The target is a putative uroporphyrin-III c-methyltransferase from Pseudomonadota.

Target sequence: MAVSANRIVLQRIYDVHPPYKTNTFMVDRLWPRGISKTRLDGVVWLKEVAPENELRQWFHQCLNWPEFVVRYQTQLNSSNAWQPLLEVLKQHPITLLYGSRDTEQNHAMVLRDFLLSKLD

Starting nanobody, numbered sequentially along the chain: QVQLQESGGGLVQAGGSLRLSCAASGNISDILFIGWYRQAPGKEREFVAGILPTLITYADSVKGRFTISRDNAKNTVYLQMNSLKPEDTAVYYCAAVLQSSAQIYWGQGTQVTVSS

Backbone model:
């Protein structure tokens, strides 16, 4: 159980520096403010797995986390953008980088839980 | 939008080799992931091999026998299949995920049959 719990590592972009493991993905829709291109060398940017602009803007207005989780899960269920992440995850641990200051309630946590639910 | 066209399938004896090709056209500069899936009769479609910008990954069942590669000048992805086994018999599909789209694009498929 500890091994499967550690298959997806979440790290805040602003707290990490290269070099990155080869299975490291940036999962924000927008490029993180103040971060140079070379700061993320070796990281694969998967912007389409991130919350859509409308959902992100809505959440900024209300900060309703439980409803955000439901809406983001709905987006993920209607999309295949996460499929490459799942295929890598079946073979190797992965790292997801996110920009949010909130390390306890961010979209990367929802994405992690979604991907883990797809493993059988 | 991208179009994918597979070729190179056929009949081969166990232990033999085949090379599949997937020619990509359309918004090819937007491809984030490209790779191969396969579907045997009566089974679900399964991942075989794929290319992301920084890594290549393989299913355990083909690791060491199959090699995926990309020729950017020809916009073509190859699957070199060596040491083929009857259990590799399937329709092989090329698949792509674009940077700007949430959808997977599929080719038409190419039949690979490995006789014992």
């Amino acid at each position: 159980m500890a091994v499967s719990a550690n298959r997806i590592v979440l790290q805040r972009i602003y707290d990490v520096h290269p070099p990155y493991k080869t299975n490291t993905f940036m999962v924000d829709r927008l490029w993180p403010r103040g971060i140079s291109k070379t700061r993320l060398d070796g990281v694969v940017w998967l912007k389409e797995v991130a919350p859509e602009n409308e959902l992100r803007q809505w959440f900024h207005q209300c900060l309703n986390w439980p409803e955000f989780v439901v809406r983001y899960q709905t987006q993920l269920n209607s999309s295949n953008a996460w499929q490459p992440l799942l295929e890598v995850l079946k073979q190797h641990p992965i790292t997801l980088l996110y920009g949010s200051r909130d390390t306890e309630q961010n979209h990367a946590m929802v994405l992690r839980d979604f991907l883990l639910s797809k493993l059988d | 939008q991208v179009q994918l066209q597979e070729s190179g399938g056929g009949l081969v004896q166990a232990g033999g080799s085949l090379r599949l090709s997937c020619a990509a056209s359309g918004n090819i500069s937007d491809i984030l992931f490209i790779g191969w899936y396969r579907q045997a009769p009566g089974k679900e479609r399964e991942f075989v091999a794929g290319i992301l910008p920084t890594l290549i990954t393989y299913a355990d069942s083909v690791k060491g026998r199959f090699t995926i590669s990309r020729d950017n000048a020809k916009n073509t992805v190859y699957l070199q299949m060596n040491s083929l086994k009857p259990e590799d018999t399937a329709v092989y599909y090329c698949a792509a995920v674009l940077q700007s789209s949430a959808q997977i694009y599929w080719g038409q498929g190419t039949q690979v049959t490995v006789s014992s």

Every structure and outcome here is a computed prediction, untested by experiment.

## Mutant 1: I104->S

With I104->S in place, the binder is predicted to bind worse than the starting design, our first parent. In the parent, I104 in CDR3 rests against the target's N80 and Q83. Serine may offer too little surface there, but the mutant has no reliable pose to check this against. We keep isoleucine.

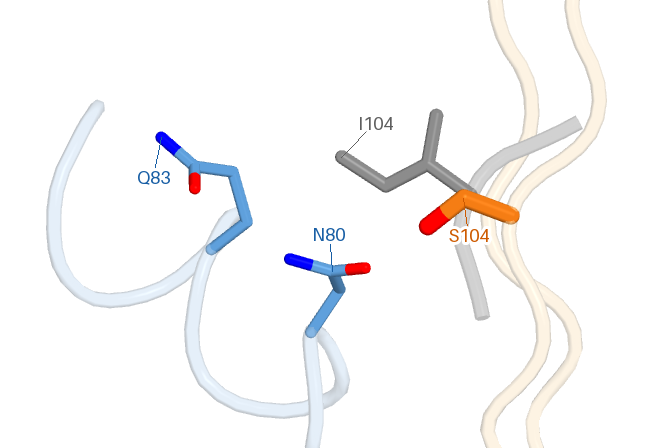
I104->S laid onto the parent's pose near target N80 and Q83, with the old side chain gray, the new one orange and target residues blue. These views use one predicted model apiece and draw its polar contacts as dashes; a bond that most other predictions lack is treated as absent in the text.

## Mutant 2: P53->K

With P53->K, the target is engaged far better in the prediction. Proline, in CDR2, simply leans on target V44. Lysine keeps that contact, hydrogen-bonds to the backbone of W45 and forms a salt bridge with E48. Its reach and positive charge seem well suited to this acidic spot.

The surroundings shift too. Binder L32, L55 and T57 pick up target E48, V88 and Q91 respectively, while binder T54 leaves V44 and A102 loses its pairing with the backbone of N80. This mutant becomes the parent.

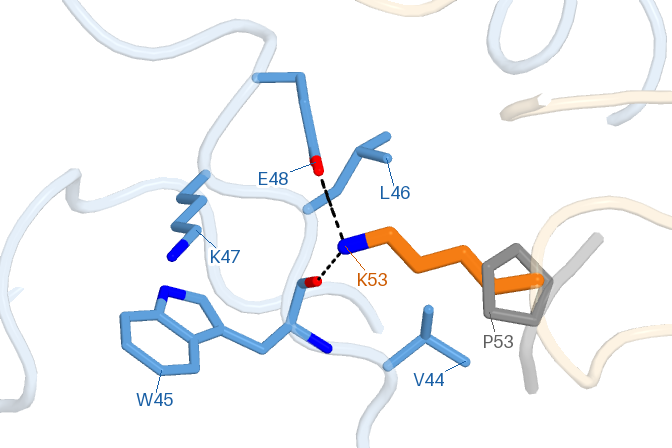
P53->K beside target V44, W45, L46, K47 and E48, with the old binder laid onto the new pose.

## Mutant 3: T57->R

Apply T57->R, and predicted binding is sharply reduced. The parent's T57, also in CDR2, sits against target Q91. Arginine may be too long for that site, though without a dependable pose this remains a guess. Threonine stays.

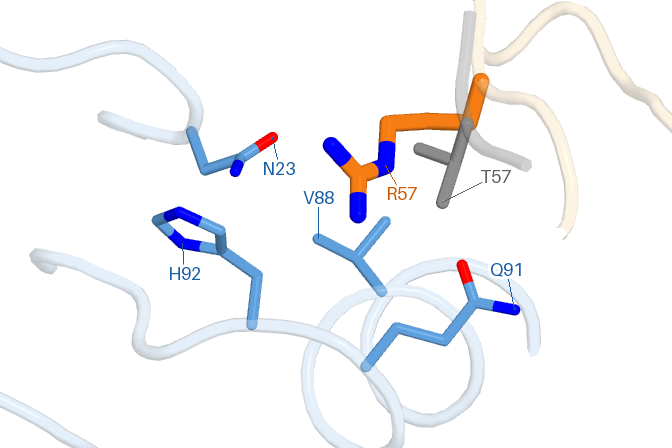
T57->R with target N23, V88, Q91 and H92.

## Mutant 4: T57->N

If the binder takes T57->N, the complex is expected to form less readily. Asparagine trades the contact with target Q91 for one with V88 and a hydrogen bond to the backbone of E87. So an added hydrogen bond need not pay. Both substitutions suggest that threonine's compact, branched shape fits better, and we keep it.

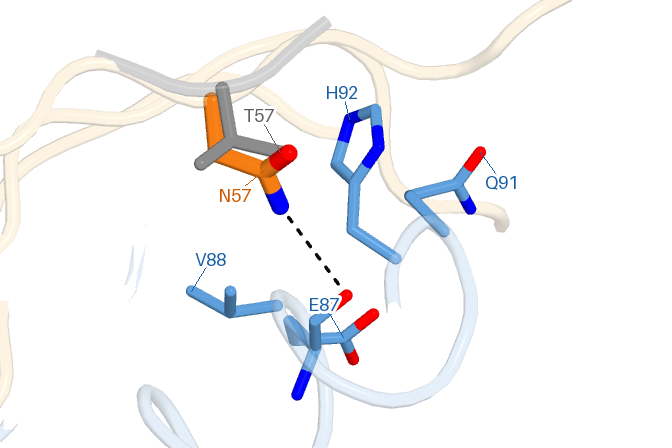
T57->N with target E87, V88, Q91 and H92.

## Mutant 5: L52->F

For L52->F, binding is expected to fall far below the parent's. Leucine in CDR2 lies against target F25 and P84, and phenylalanine touches these plus L46 and L85. That looks attractive on a hydrophobic patch, so the contacts alone don't explain the loss. Perhaps the rigid ring fits awkwardly. We keep leucine.

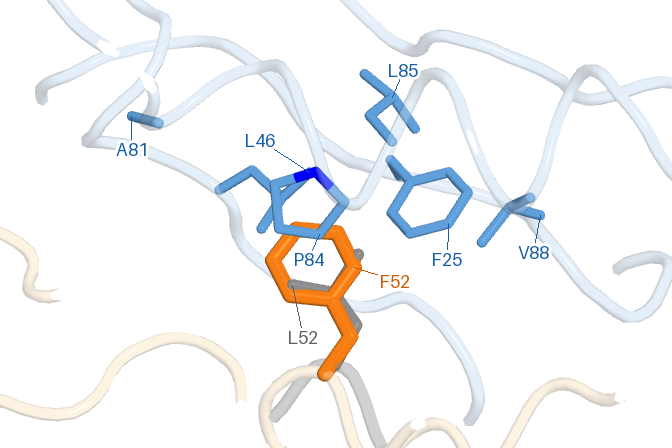
L52->F among target F25, L46, A81, P84, L85 and V88.

## Mutant 6: S101->N

With S101->N in place, the binder is predicted to bind about the same. Serine and asparagine at this CDR3 position both only graze target N80, so the side chain probably contributes little. The parent is unchanged.

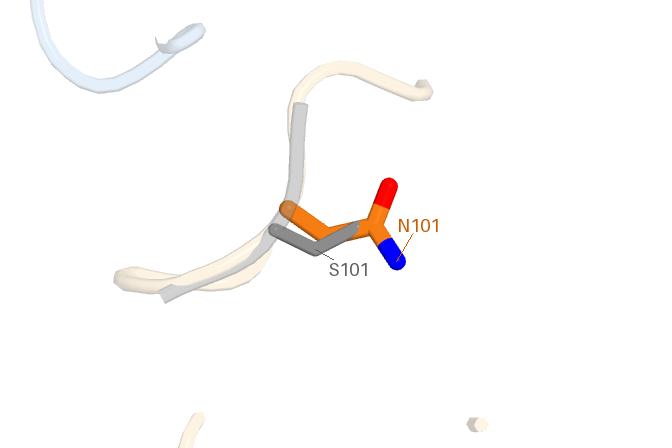
S101->N, with no target residue close enough to be drawn.

## Mutant 7: A102->S

With A102->S, the modelled binder engages the target less well than the parent does. The backbone of A102, in CDR3, hydrogen-bonds to target N80. With serine, the backbone bonds to S79 and pairs with the main chain of N80 and A81. These contacts don't account for the decline, although even a hydroxyl may be awkward so close to the target's loop. Alanine stays.

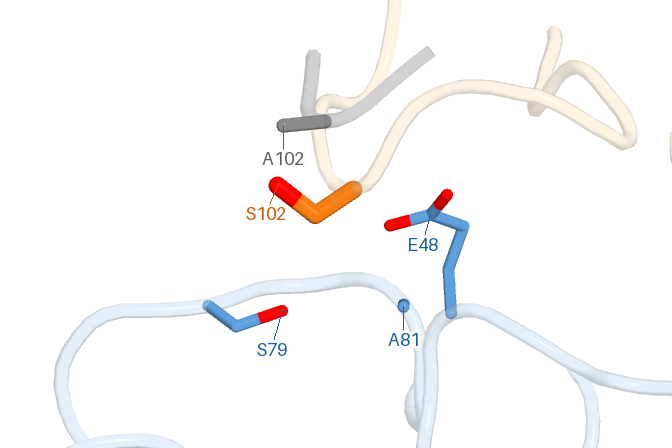
A102->S near target E48, S79 and A81, with the old binder laid onto the new pose.

## Mutant 8: A102->Y

Under A102->Y, computed binding is greatly reduced. Alanine lets the binder's backbone come up to target N80, whereas tyrosine yields no trustworthy pose. A large ring plausibly obstructs that close approach. Again we keep alanine.

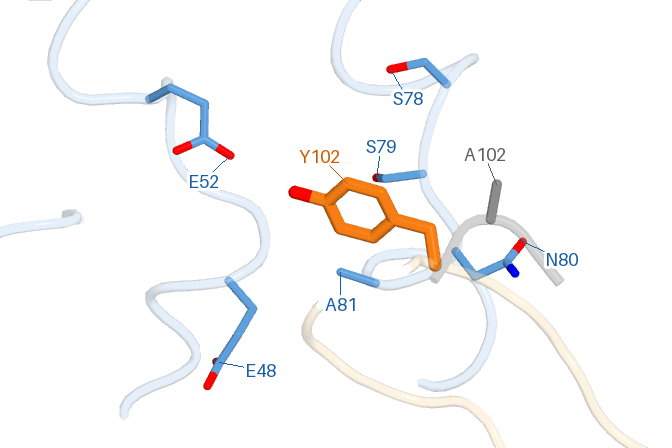
A102->Y laid onto the parent's pose, near target E48, E52, S78, S79, N80 and A81.

## Mutant 9: L52->I

Give the binder L52->I, and the complex is predicted to form much less readily. Isoleucine holds on to target P84 but loses F25. Elsewhere, binder L55 comes off target V88, and binder V97 comes off P84. Leucine and isoleucine are the same size but branch differently, so shape appears to matter here as well as hydrophobicity. Leucine remains.

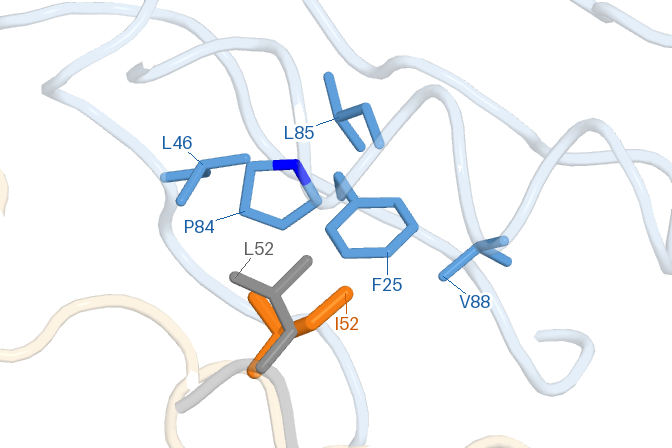
L52->I among target F25, L46, P84, L85 and V88.

## Mutant 10: F33->Y

With F33->Y, we expect binding to drop steeply relative to the parent. Either ring at this CDR1 position lies against target P84, but in the mutant, binder K53 loses its hydrogen bond to the backbone of target W45. The extra hydroxyl may nudge the binder out of its fit. We retain phenylalanine.

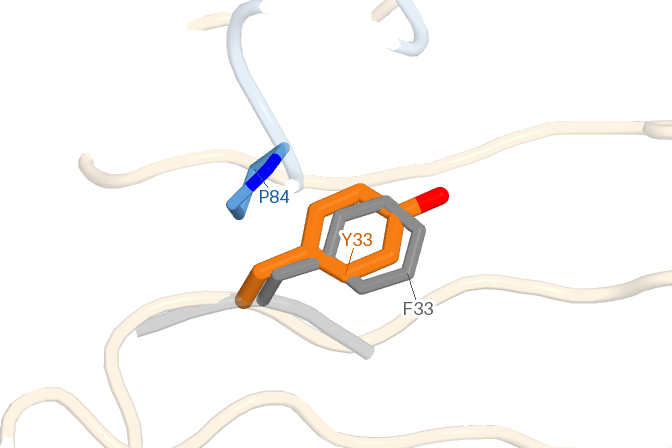
F33->Y against target P84.

## Mutant 11: Q99->P

With Q99->P in place, the binder is predicted to bind better. Glutamine in CDR3 hardly reaches target E48, while proline settles against it. Proline also restricts the backbone and may hold the loop in a useful shape. This mutant, carrying K53 and P99, becomes the parent.

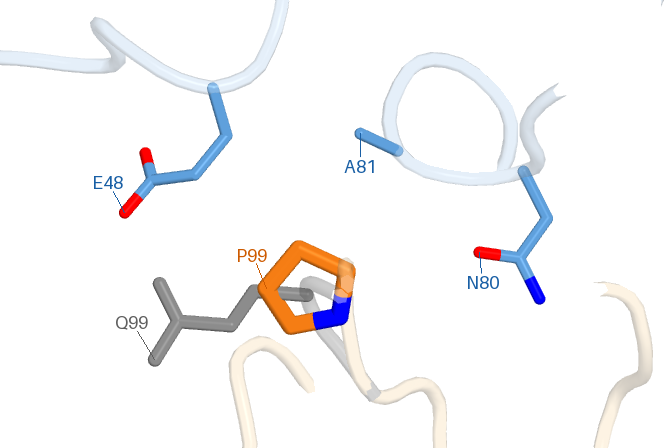
Q99->P near target E48, N80 and A81.

## Mutant 12: L98->G

With L98->G, the target is engaged far worse in the prediction. Leucine only brushes target N80, and glycine only brushes N80 and A81, so direct contacts say little. Leucine may support the shape of CDR3, which a flexible glycine would loosen. We keep L98.

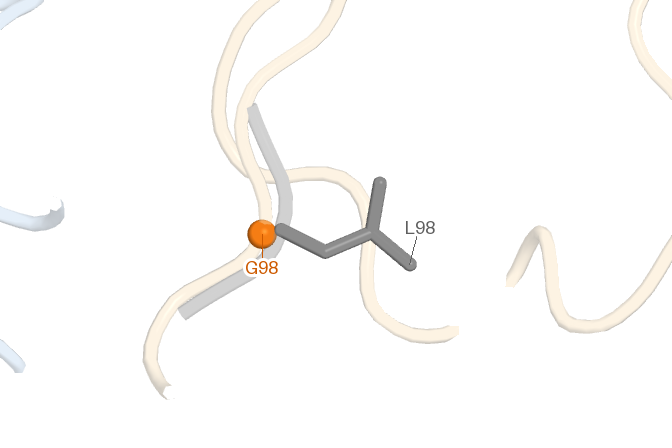
L98->G, with no target residue close enough to be drawn.

## Mutant 13: A102->G

Apply A102->G, and predicted binding is roughly maintained. In this parent, alanine makes only faint contact with target N80. Glycine gains a backbone hydrogen bond to it, while binder S101 and Q103 lose theirs, so the changes may cancel. Position 102 seems to tolerate shrinking better than growing. The parent keeps alanine.

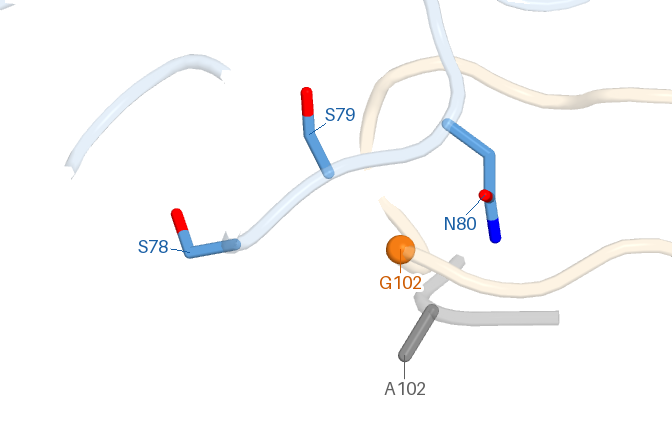
A102->G beside target S78, S79 and N80.

## Mutant 14: L32->D

If the binder undergoes L32->D, the complex is expected to form less readily. Leucine in CDR1 nestles against target L46, E48 and A81. Aspartate gives up that packing and puts a negative charge near E48, which probably repels it. Binder K53 also loses its hydrogen bond to target W45, and binder S101 and Q103 lose theirs to N80. Leucine stays.

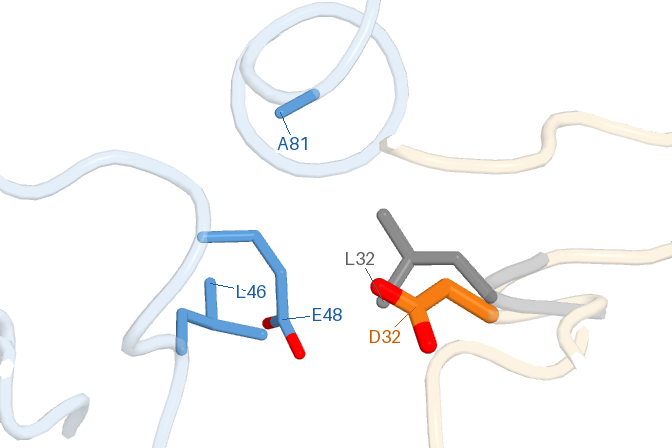
L32->D with target L46, E48 and A81.

## Mutant 15: I104->T

For I104->T, binding is expected to rise above the parent's. Isoleucine rests on target Q83, whereas threonine hydrogen-bonds to N80. The gain comes even though binder S101 gives up a backbone hydrogen bond to N80.

Why does serine, with its own hydroxyl, fare worse? Threonine keeps isoleucine's branch next to the backbone, which may help position the hydroxyl. But serine is tested on an earlier parent, so the comparison is imperfect. T104 joins K53 and P99 in the new parent.

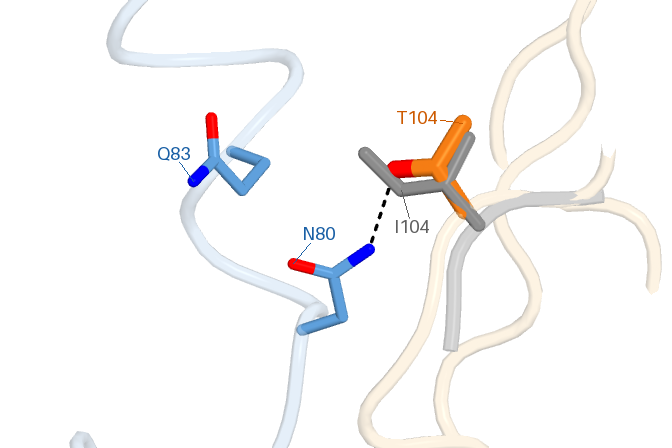
I104->T near target N80 and Q83.

## Mutant 16: L52->W

With L52->W in place, the binder is predicted to bind far worse. Leucine's fit against target F25 and P84 gives way to a mutant with no convincing pose. Tryptophan is probably too bulky, and together with phenylalanine and isoleucine it points to a site that favors leucine's particular shape. We keep L52.

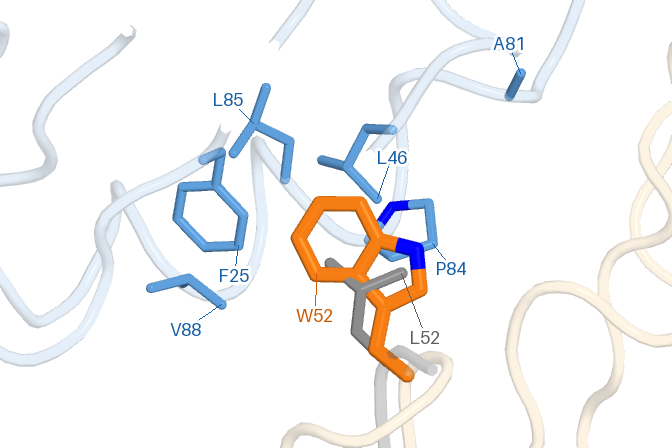
L52->W among target F25, L46, A81, P84, L85 and V88.

## Mutant 17: S101->G

With S101->G, the modelled binder engages the target about as well as the parent does. In this parent, the main chain of S101 pairs with that of target N80. Glycine preserves the pairing and adds a backbone hydrogen bond to S79. Binder S100 also bonds to S79, and binder T57 touches target V88, all without a clear benefit. As with asparagine, the side chain seems to matter little, and serine stays.

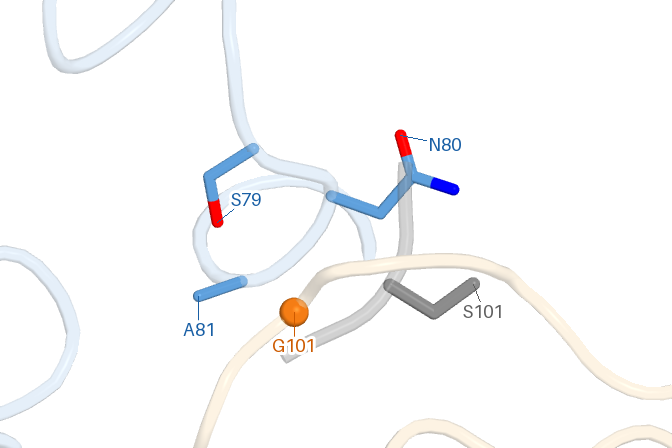
S101->G beside target S79, N80 and A81.

## What the target wants

The best design overall carries P53->K/Q99->P/I104->T. It is predicted to bind far better than the start, and its interface is modelled with confidence.

Final sequence: QVQLQESGGGLVQAGGSLRLSCAASGNISDILFIGWYRQAPGKEREFVAGILKTLITYADSVKGRFTISRDNAKNTVYLQMNSLKPEDTAVYYCAAVLPSSAQTYWGQGTQVTVSS

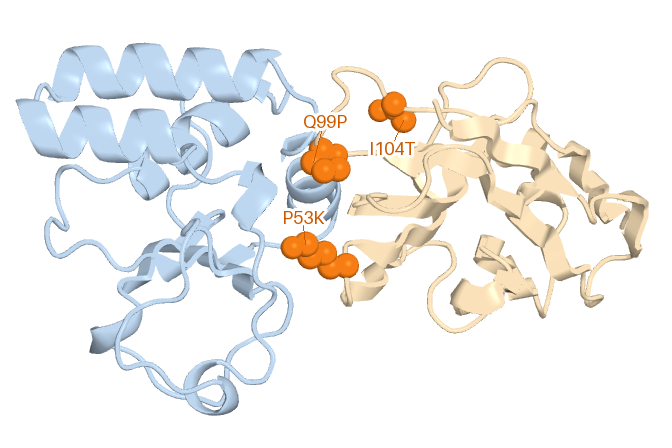
The final complex, with the target pale blue, the binder pale orange and the side chains that differ from the start as orange spheres.

Around target E48, the predictions favor lysine at binder position 53, where it supplies a salt bridge and reaches the backbone of W45. They also favor proline at 99 and leucine at 32, both lying against E48, and disfavor a negative charge at 32.

On the hydrophobic surface around target F25 and P84, they favor a precise fit: leucine at binder position 52 and phenylalanine at 33. Aromatic rings or altered branching at 52, and an added hydroxyl at 33, are all costly. Compact threonine at 57 is preferred against target Q91 over arginine or asparagine. The binder's L55 and V97 add packing, and its framework residues Y37 and F47 meet target E87, but their side-chain preferences remain untested.

Along the target's loop at N80, the predictions favor close backbone contact and threonine at binder position 104. Position 102 is best kept to alanine or glycine, while 101 accepts serine, asparagine or glycine. Leucine at 98 is worth preserving over glycine despite its slight contact. Throughout, the predictions favor side chains that match the local shape and charge, and extra contacts alone do not assure a gain.